Side-chain changes in a minibinder against a Planctomycetota anti-sigma factor antagonist

The site on this anti-sigma factor antagonist from Planctomycetota posed a mixed chemical problem. Its largely helical surface set hydrophobic side chains beside small polar residues, arginines and glutamates, so a binder had to cover nonpolar patches without stranding charges away from water. A 92-residue minibinder met this surface mainly with its β-strands. Every structure and effect reported here was computed rather than measured.

Target sequence: MSNEHGLIIEIDGAEQPLVRLRGEIDLRSSPMLRERLLDLVERRPQRVILDLSDVQYMDSSGVGTVVELKRRLDRAGAPIVLVGLQPRVRSVFEITKLDQFFKIVDTVEQAQQA

Starting binder sequence: MKFERLFDNIFSYEDEENGAIFFVFVLPDGSVTADAWTKSGGIAEVQLPADSDKVEVLGRSEKLSEEVFNKLVKLAKAVRDGEYDVDVDELN

This is the structural model for those sequences.
Amino acid sequence: MSNEHGLIIEIDGAEQPLVRLRGEIDLRSSPMLRERLLDLVERRPQRVILDLSDVQYMDSSGVGTVVELKRRLDRAGAPIVLVGLQPRVRSVFEITKLDQFFKIVDTVEQAQQA
Amino acid sequence: MKFERLFDNIFSYEDEENGAIFFVFVLPDGSVTADAWTKSGGIAEVQLPADSDKVEVLGRSEKLSEEVFNKLVKLAKAVRDGEYDVDVDELN
Repeated sequence: MSNEHGLIIEIDGAEQPLVRLRGEIDLRSSPMLRERLLDLVERRPQRVILDLSDVQYMDSSGVGTVVELKRRLDRAGAPIVLVGLQPRVRSVFEITKLDQFFKIVDTVEQAQQA
Repeated sequence: MKFERLFDNIFSYEDEENGAIFFVFVLPDGSVTADAWTKSGGIAEVQLPADSDKVEVLGRSEKLSEEVFNKLVKLAKAVRDGEYDVDVDELN
């Protein structure tokens, strides 16, 4: 549904949602993404899988959005696992040390076993 | 209230009075990037060099007040300069 600003957001599941993102996460799309993720947190999920495998680009506004998601989930006692960092996004995570802050796996199946 | 340290190089500060949350990331070269987000949907993002107070504004929405923006810059400078163990209200 939310495919404006070059980002498509699909959320599947209620208690253990799988959030699939496709496109680019930047200043234009991050506010919409943030609204959707905060609404998700209000539903008190048991865990969240954030699938970034189809995200080609992420700037620091996108990083801030994902960090806020983790901060809120940590306070709620719900784990988050990130899936499938493409090379450009992985570089952003490595520069900011987020690869050490998040649990990151290669596939959704791996995230579901975590 | 003080910064919350989320990781070695990641700090947050929640400002309930302004309905805002701030994130500051310290980069390997000593520069910082920082974000402000408000409940009203405002967003700003800045970068602050390690050796200069000249802030680069990477983006800023019209919804974000000047007060929140000025606080974002203040918090970014504080974290860069290692002033993250003090009460934020006592920063200059």

Each variant was made from the running best, initially the starting binder, and compared with it.

If binder Phe23 was changed to Tyr and Gly59 to Val, binding was predicted to be much better. Phe23 had rested against target Val67, Glu68 and Arg71. In a shifted pose, Tyr23 lay over target Gly64 and Thr65 and hydrogen-bonded to Arg34 and Glu68, as its added hydroxyl allowed. Val59 packed against target Leu27, which glycine had only grazed. Binder Leu6 moved off target Phe101 onto Val67 and Glu68, and binder Glu4 lost its salt bridge to target Arg71. Either change could have driven the gain, and both were carried forward in the new running best.

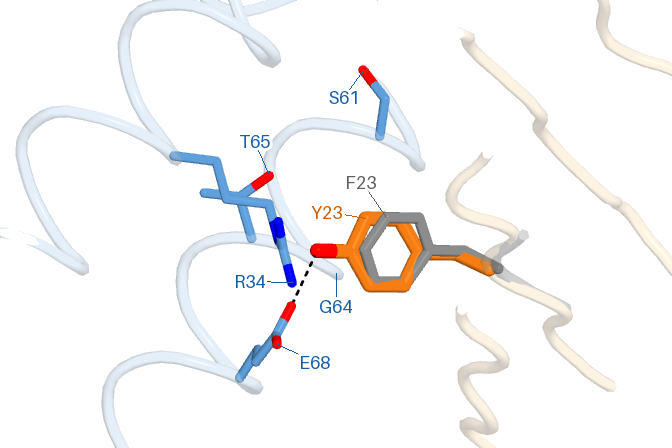
Phe23 to Tyr near target Arg34, Gly64, Thr65 and Glu68, with the old binder laid onto the new pose, the old side chain gray, the new one orange and target residues blue. In every panel, a dashed line is a polar contact in that particular model; a bond that most other predictions lack is treated as absent in the text.

Swapped into the running best, the changes Ile10 to Leu and Phe25 to Leu sharply impaired predicted binding. Position 10 left target Leu98 for Val63, Gly64 and Val67, while position 25 kept target Ser60 but traded Val63 for Thr96. Binder Glu45 also lost its hydrogen bond to target Ser60. Hydrophobic character was preserved, so shape probably mattered, although the two changes could not be separated.

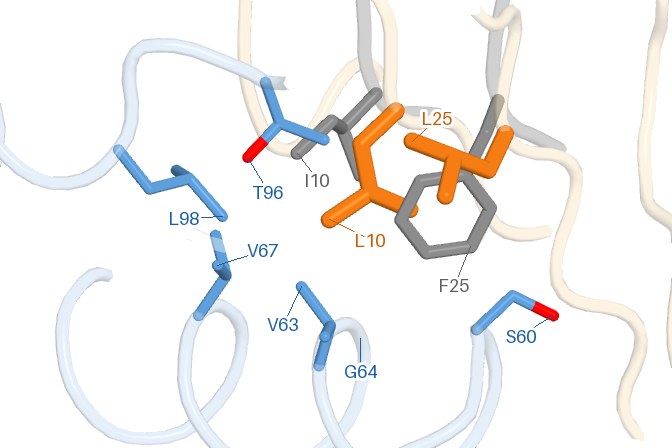
Ile10 to Leu and Phe25 to Leu near target Ser60, Val63, Val67 and Leu98.

With Tyr23 to His and Phe25 to Ser, the binder was expected to bind far less avidly. His23 kept target Gly64 but lost Thr65 and the hydrogen bonds to Arg34 and Glu68. Ser25 lost target Val63 and only brushed Ser60. Both replacements were smaller and more polar, and together they probably left this stretch of helix poorly covered.

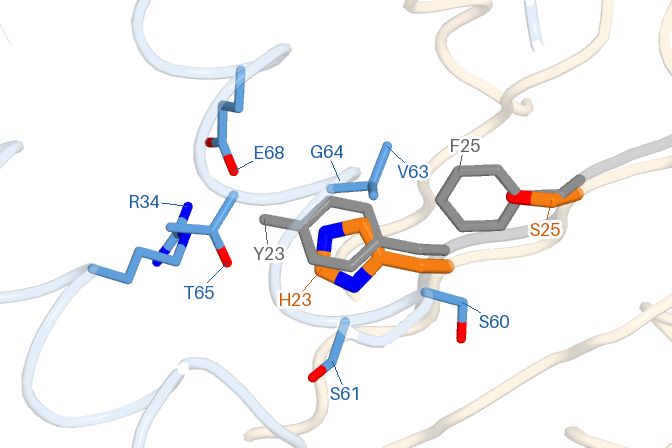
Tyr23 to His and Phe25 to Ser near target Arg34, Ser60, Val63, Gly64 and Glu68.

If binder Glu45 was changed to Leu, binding was predicted to be much poorer, and the complex could not be modelled reliably. Glu45 had hydrogen-bonded to target Ser60 while lying near the like charge of target Asp59. Leucine removed the charge but could not accept a hydrogen bond, which suggested that the polar contact outweighed any repulsion.

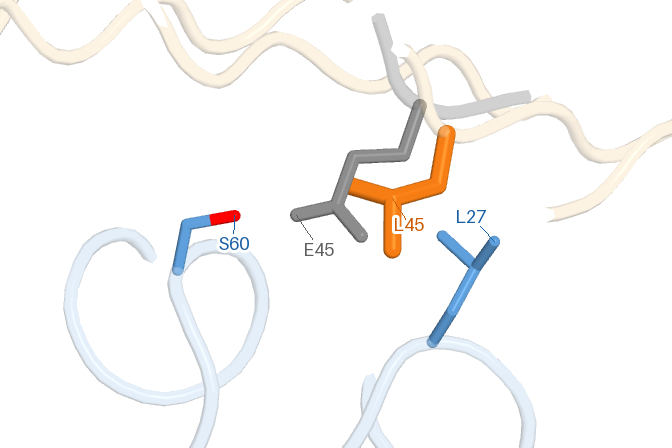
Glu45 to Leu near target Leu27 and Ser60.

Introduced together, Leu6 to Lys and Phe7 to Tyr severely impaired predicted binding and left the binder's placement uncertain. Leu6 had lain against target Val67, Glu68 and Arg71, and Phe7 against Lys97, Leu98 and Phe101. A positive charge beside Arg71 or a hydroxyl in the hydrophobic patch could each have been costly.

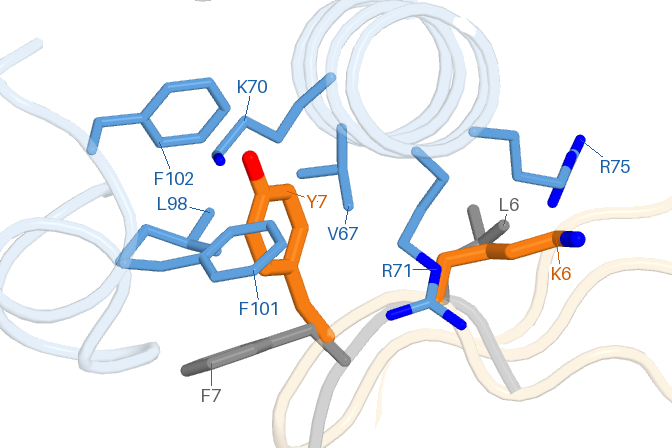
Leu6 to Lys and Phe7 to Tyr, laid onto the earlier pose, near target Val67, Arg71, Leu98 and Phe101.

With Ile43 to Val, the binder was expected to bind about as before. The shorter side chain lost target Arg28 but still packed against Leu27, so the contact with Arg28 appeared dispensable. The running best retained Ile43.

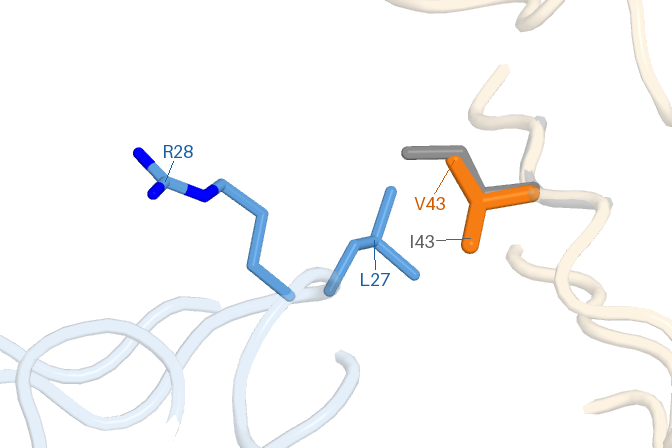
Ile43 to Val near target Leu27 and Arg28.

If binder Ala36 was changed to Lys, predicted binding was far poorer, with no dependable pose. Alanine had made only glancing contact with target Leu27, too little to explain the loss. Because side chains alternate sides along a strand and its neighbour Trp37 faced the target, position 36 may have pointed into the binder, where lysine would fit badly.

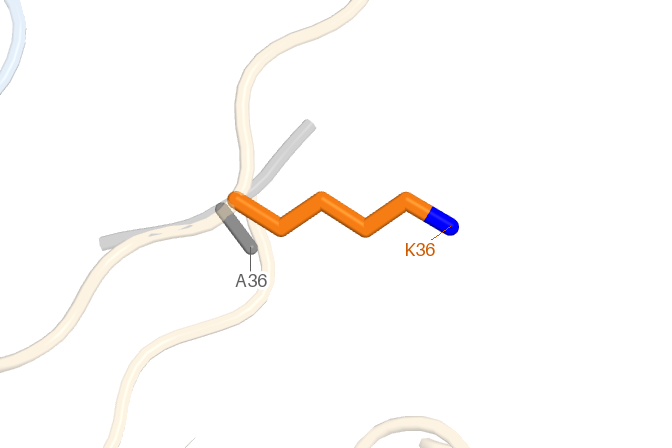
Ala36 to Lys, laid onto the earlier pose, with no target residue close enough to be drawn.

Placed in the running best, the Glu4 to Leu change greatly weakened predicted binding. Glu4 had formed a salt bridge with target Arg75, whereas leucine found no stable partner. Target Arg71 lost its contact with binder Leu6 and met binder Leu91 instead. This arginine-rich part of the site apparently favored a carboxylate over a hydrocarbon.

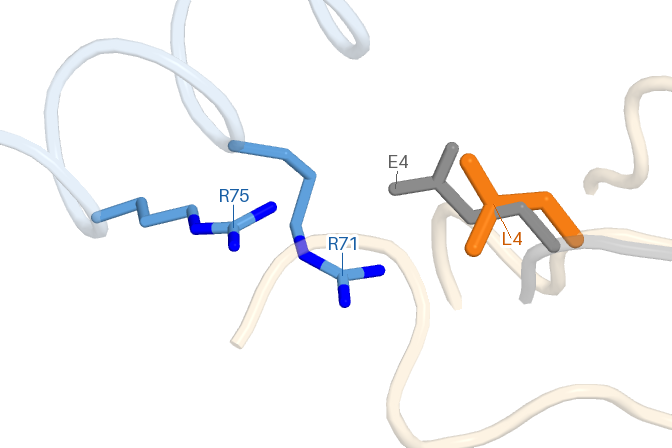
Glu4 to Leu near target Arg71 and Arg75.

With Phe7 to His and Pro28 to Gln, the binder was expected to bind much as before. His7 lost target Lys97 but stayed against Leu98 and Phe101, suggesting that another flat ring could serve there. Pro28, in a loop, had packed against target Ile95, while Gln28 only skimmed Ile95 and Lys97. Binder Phe25 gained contact with target Gly64. Offsetting effects could not be excluded, and neither change was kept.

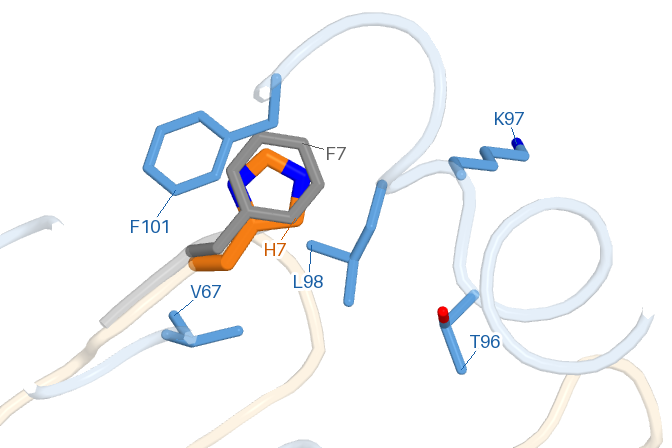
Phe7 to His near target Lys97, Leu98 and Phe101.

If binder Tyr23 and Trp37 were both changed to Ile, binding was predicted to be much poorer, and no reliable arrangement emerged. Tyr23 had hydrogen-bonded to target Arg34 and Glu68, and Trp37 had covered Ser30, Pro31 and Arg34. Isoleucine offered neither a ring nor a polar group, but the loss could not be assigned to one position.

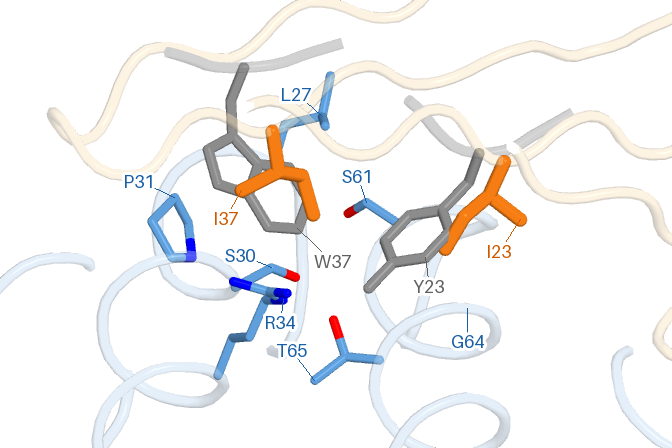
Tyr23 to Ile and Trp37 to Ile near target Ser30, Pro31, Arg34, Gly64 and Thr65.

Made alone in the running best, the Tyr23 to Glu change strongly impaired predicted binding and left the pose unresolved. Glutamate could in principle have paired with target Arg34, but it brought a like charge toward Glu68 and had no ring to lay over Gly64 and Thr65. The position seemed to suit a large, neutral aromatic side chain, consistent with the histidine and isoleucine variants.

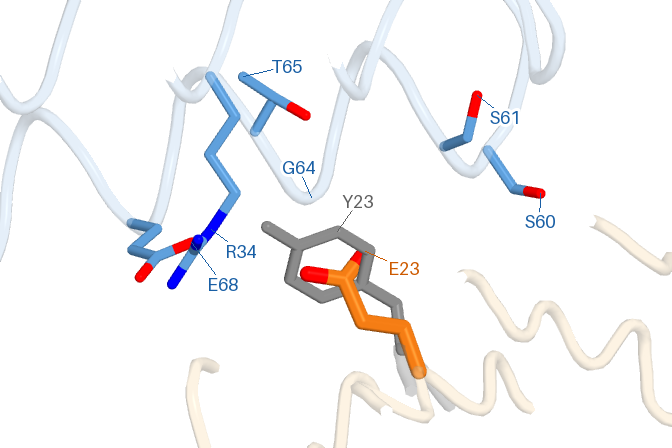
Tyr23 to Glu near target Arg34, Gly64, Thr65 and Glu68.

With Glu4 to Ser and Glu14 to Val, the binder was expected to bind far less avidly. The glutamates had formed salt bridges with target Arg75 and Arg34, respectively, and neither replacement held a lasting contact. Since Glu4 to Leu had been damaging alone, losing that charge might have sufficed, leaving the contribution of Glu14 uncertain.

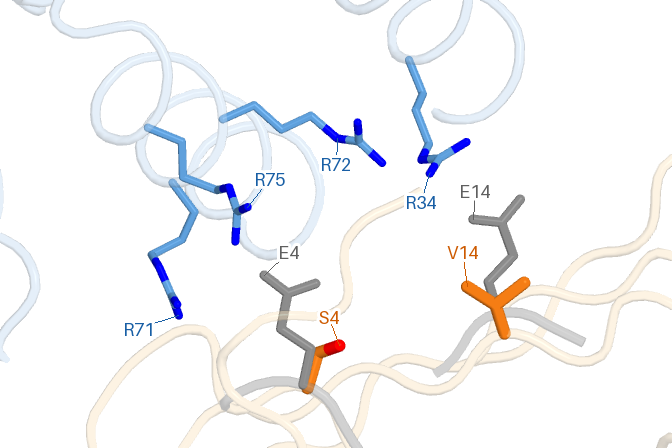
Glu4 to Ser and Glu14 to Val near target Arg34, Arg71, Arg72 and Arg75.

If binder Ala36 was changed to Asn, predicted binding was much poorer, and the binder could not be placed with confidence. Alanine's marginal contact with target Leu27 again offered no explanation. Asparagine is neutral, so the result shared with lysine pointed to size or polarity, perhaps acting through the binder's own fold.

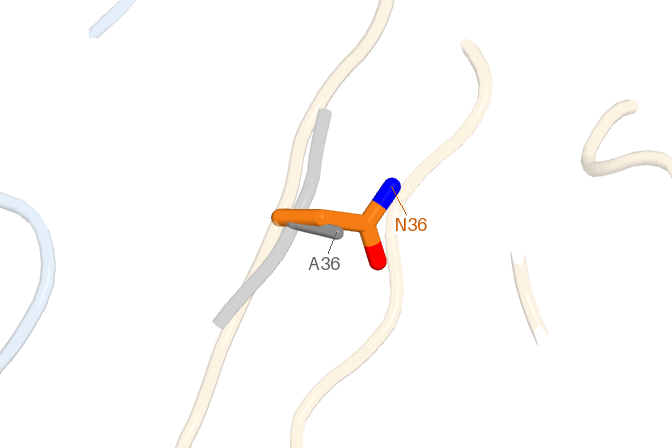
Ala36 to Asn, with no target residue close enough to be drawn.

Swapped into the running best, Ile10 to Ala and Ile43 to Val greatly reduced predicted binding. Ala10 still touched target Leu98, and Val43 again kept Leu27 but lost Arg28. Binder Phe7 exchanged target Lys97 for Val67, and binder Asn9 gained a hydrogen bond to the backbone of target Thr96. Because Ile43 to Val alone had made little difference, Ala10 was the likelier cause. The contacts did not clearly explain the loss, though a methyl group probably filled the space beside Leu98 poorly.

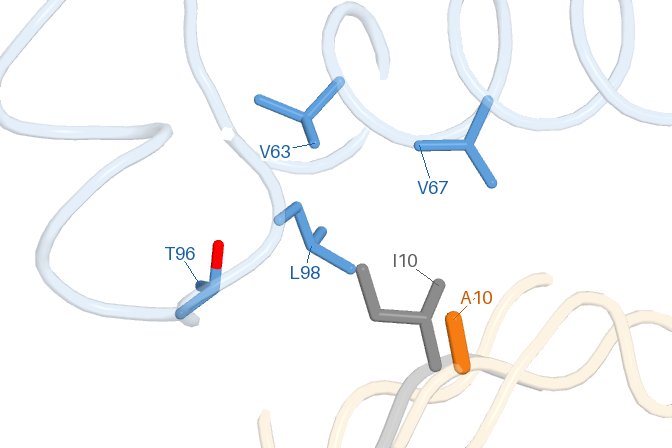
Ile10 to Ala near target Val63, Val67, Thr96 and Leu98.

With Trp37 to Leu, the binder was expected to bind more avidly. Leucine kept the packing against target Ser30 and Pro31 and gave up that against Arg34, while binder Glu4 came to rest against target Arg71. The smaller side chain may have fitted the surface better, or left Arg34 freer to meet binder Tyr23 and Glu14. Leu37 was carried forward in the new running best.

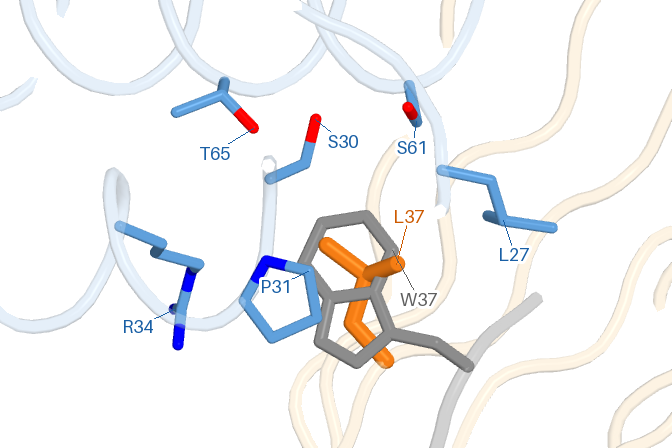
Trp37 to Leu near target Ser30, Pro31 and Arg34.

If binder Tyr84 was changed to Pro, binding was predicted to be poorer. Neither residue at this loop position made persistent contact with the target, so the interface gave no explanation. Proline may have strained the binder's backbone, and Tyr84 was retained.

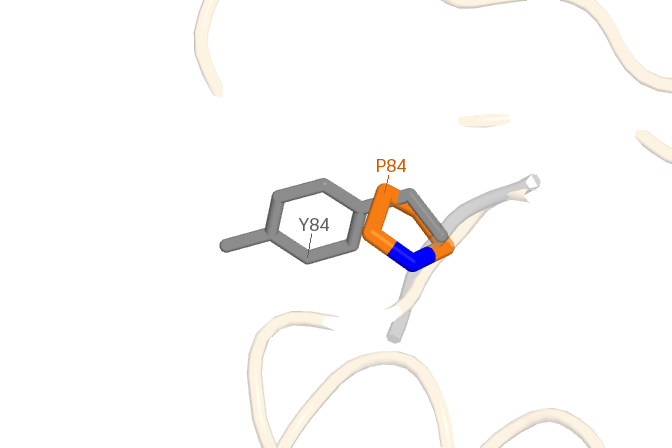
Tyr84 to Pro, with no target residue close enough to be drawn.

The best design overall combined Phe23 to Tyr, Gly59 to Val and Trp37 to Leu. It had a confidently modelled interface and was predicted to bind far better than the starting binder.

Final binder sequence: MKFERLFDNIFSYEDEENGAIFYVFVLPDGSVTADALTKSGGIAEVQLPADSDKVEVLVRSEKLSEEVFNKLVKLAKAVRDGEYDVDVDELN

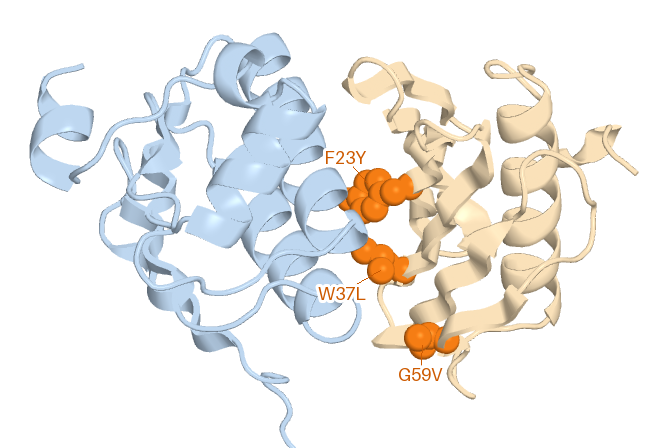
The whole final complex, with the target pale blue, the binder pale orange and side chains that differ from the start shown as orange spheres.

The predictions favored a binder that matched each part of this site with its own chemistry. At the centre, they favored tyrosine at binder position 23, covering target Gly64 and Thr65 while hydrogen-bonding to Arg34 and Glu68. Hydrophobic packing came from binder Leu6 on target Val67, a ring at position 7 on Leu98 and Phe101, and Phe25 on Val63, with isoleucine apparently preferred at position 10. Leucine suited position 37 better than tryptophan against target Ser30 and Pro31, while binder Val59 and either isoleucine or valine at position 43 covered target Leu27.

Around this packing, the predictions favored binder Glu4 opposite target Arg75 and Glu45 opposite Ser60. Binder Glu14 paired with target Arg34 and Arg72 but was never changed alone, and binder Asp35, hydrogen-bonded to target Ser60 and Ser61, was never changed at all. The predictions disfavored hydrocarbon in place of Glu4 or Glu45, a negative charge at position 23, larger polar residues in place of Ala36, and proline at position 84. Less certainly, because the changes came in pairs, they disfavored smaller side chains at positions 10 and 25 and lysine at position 6.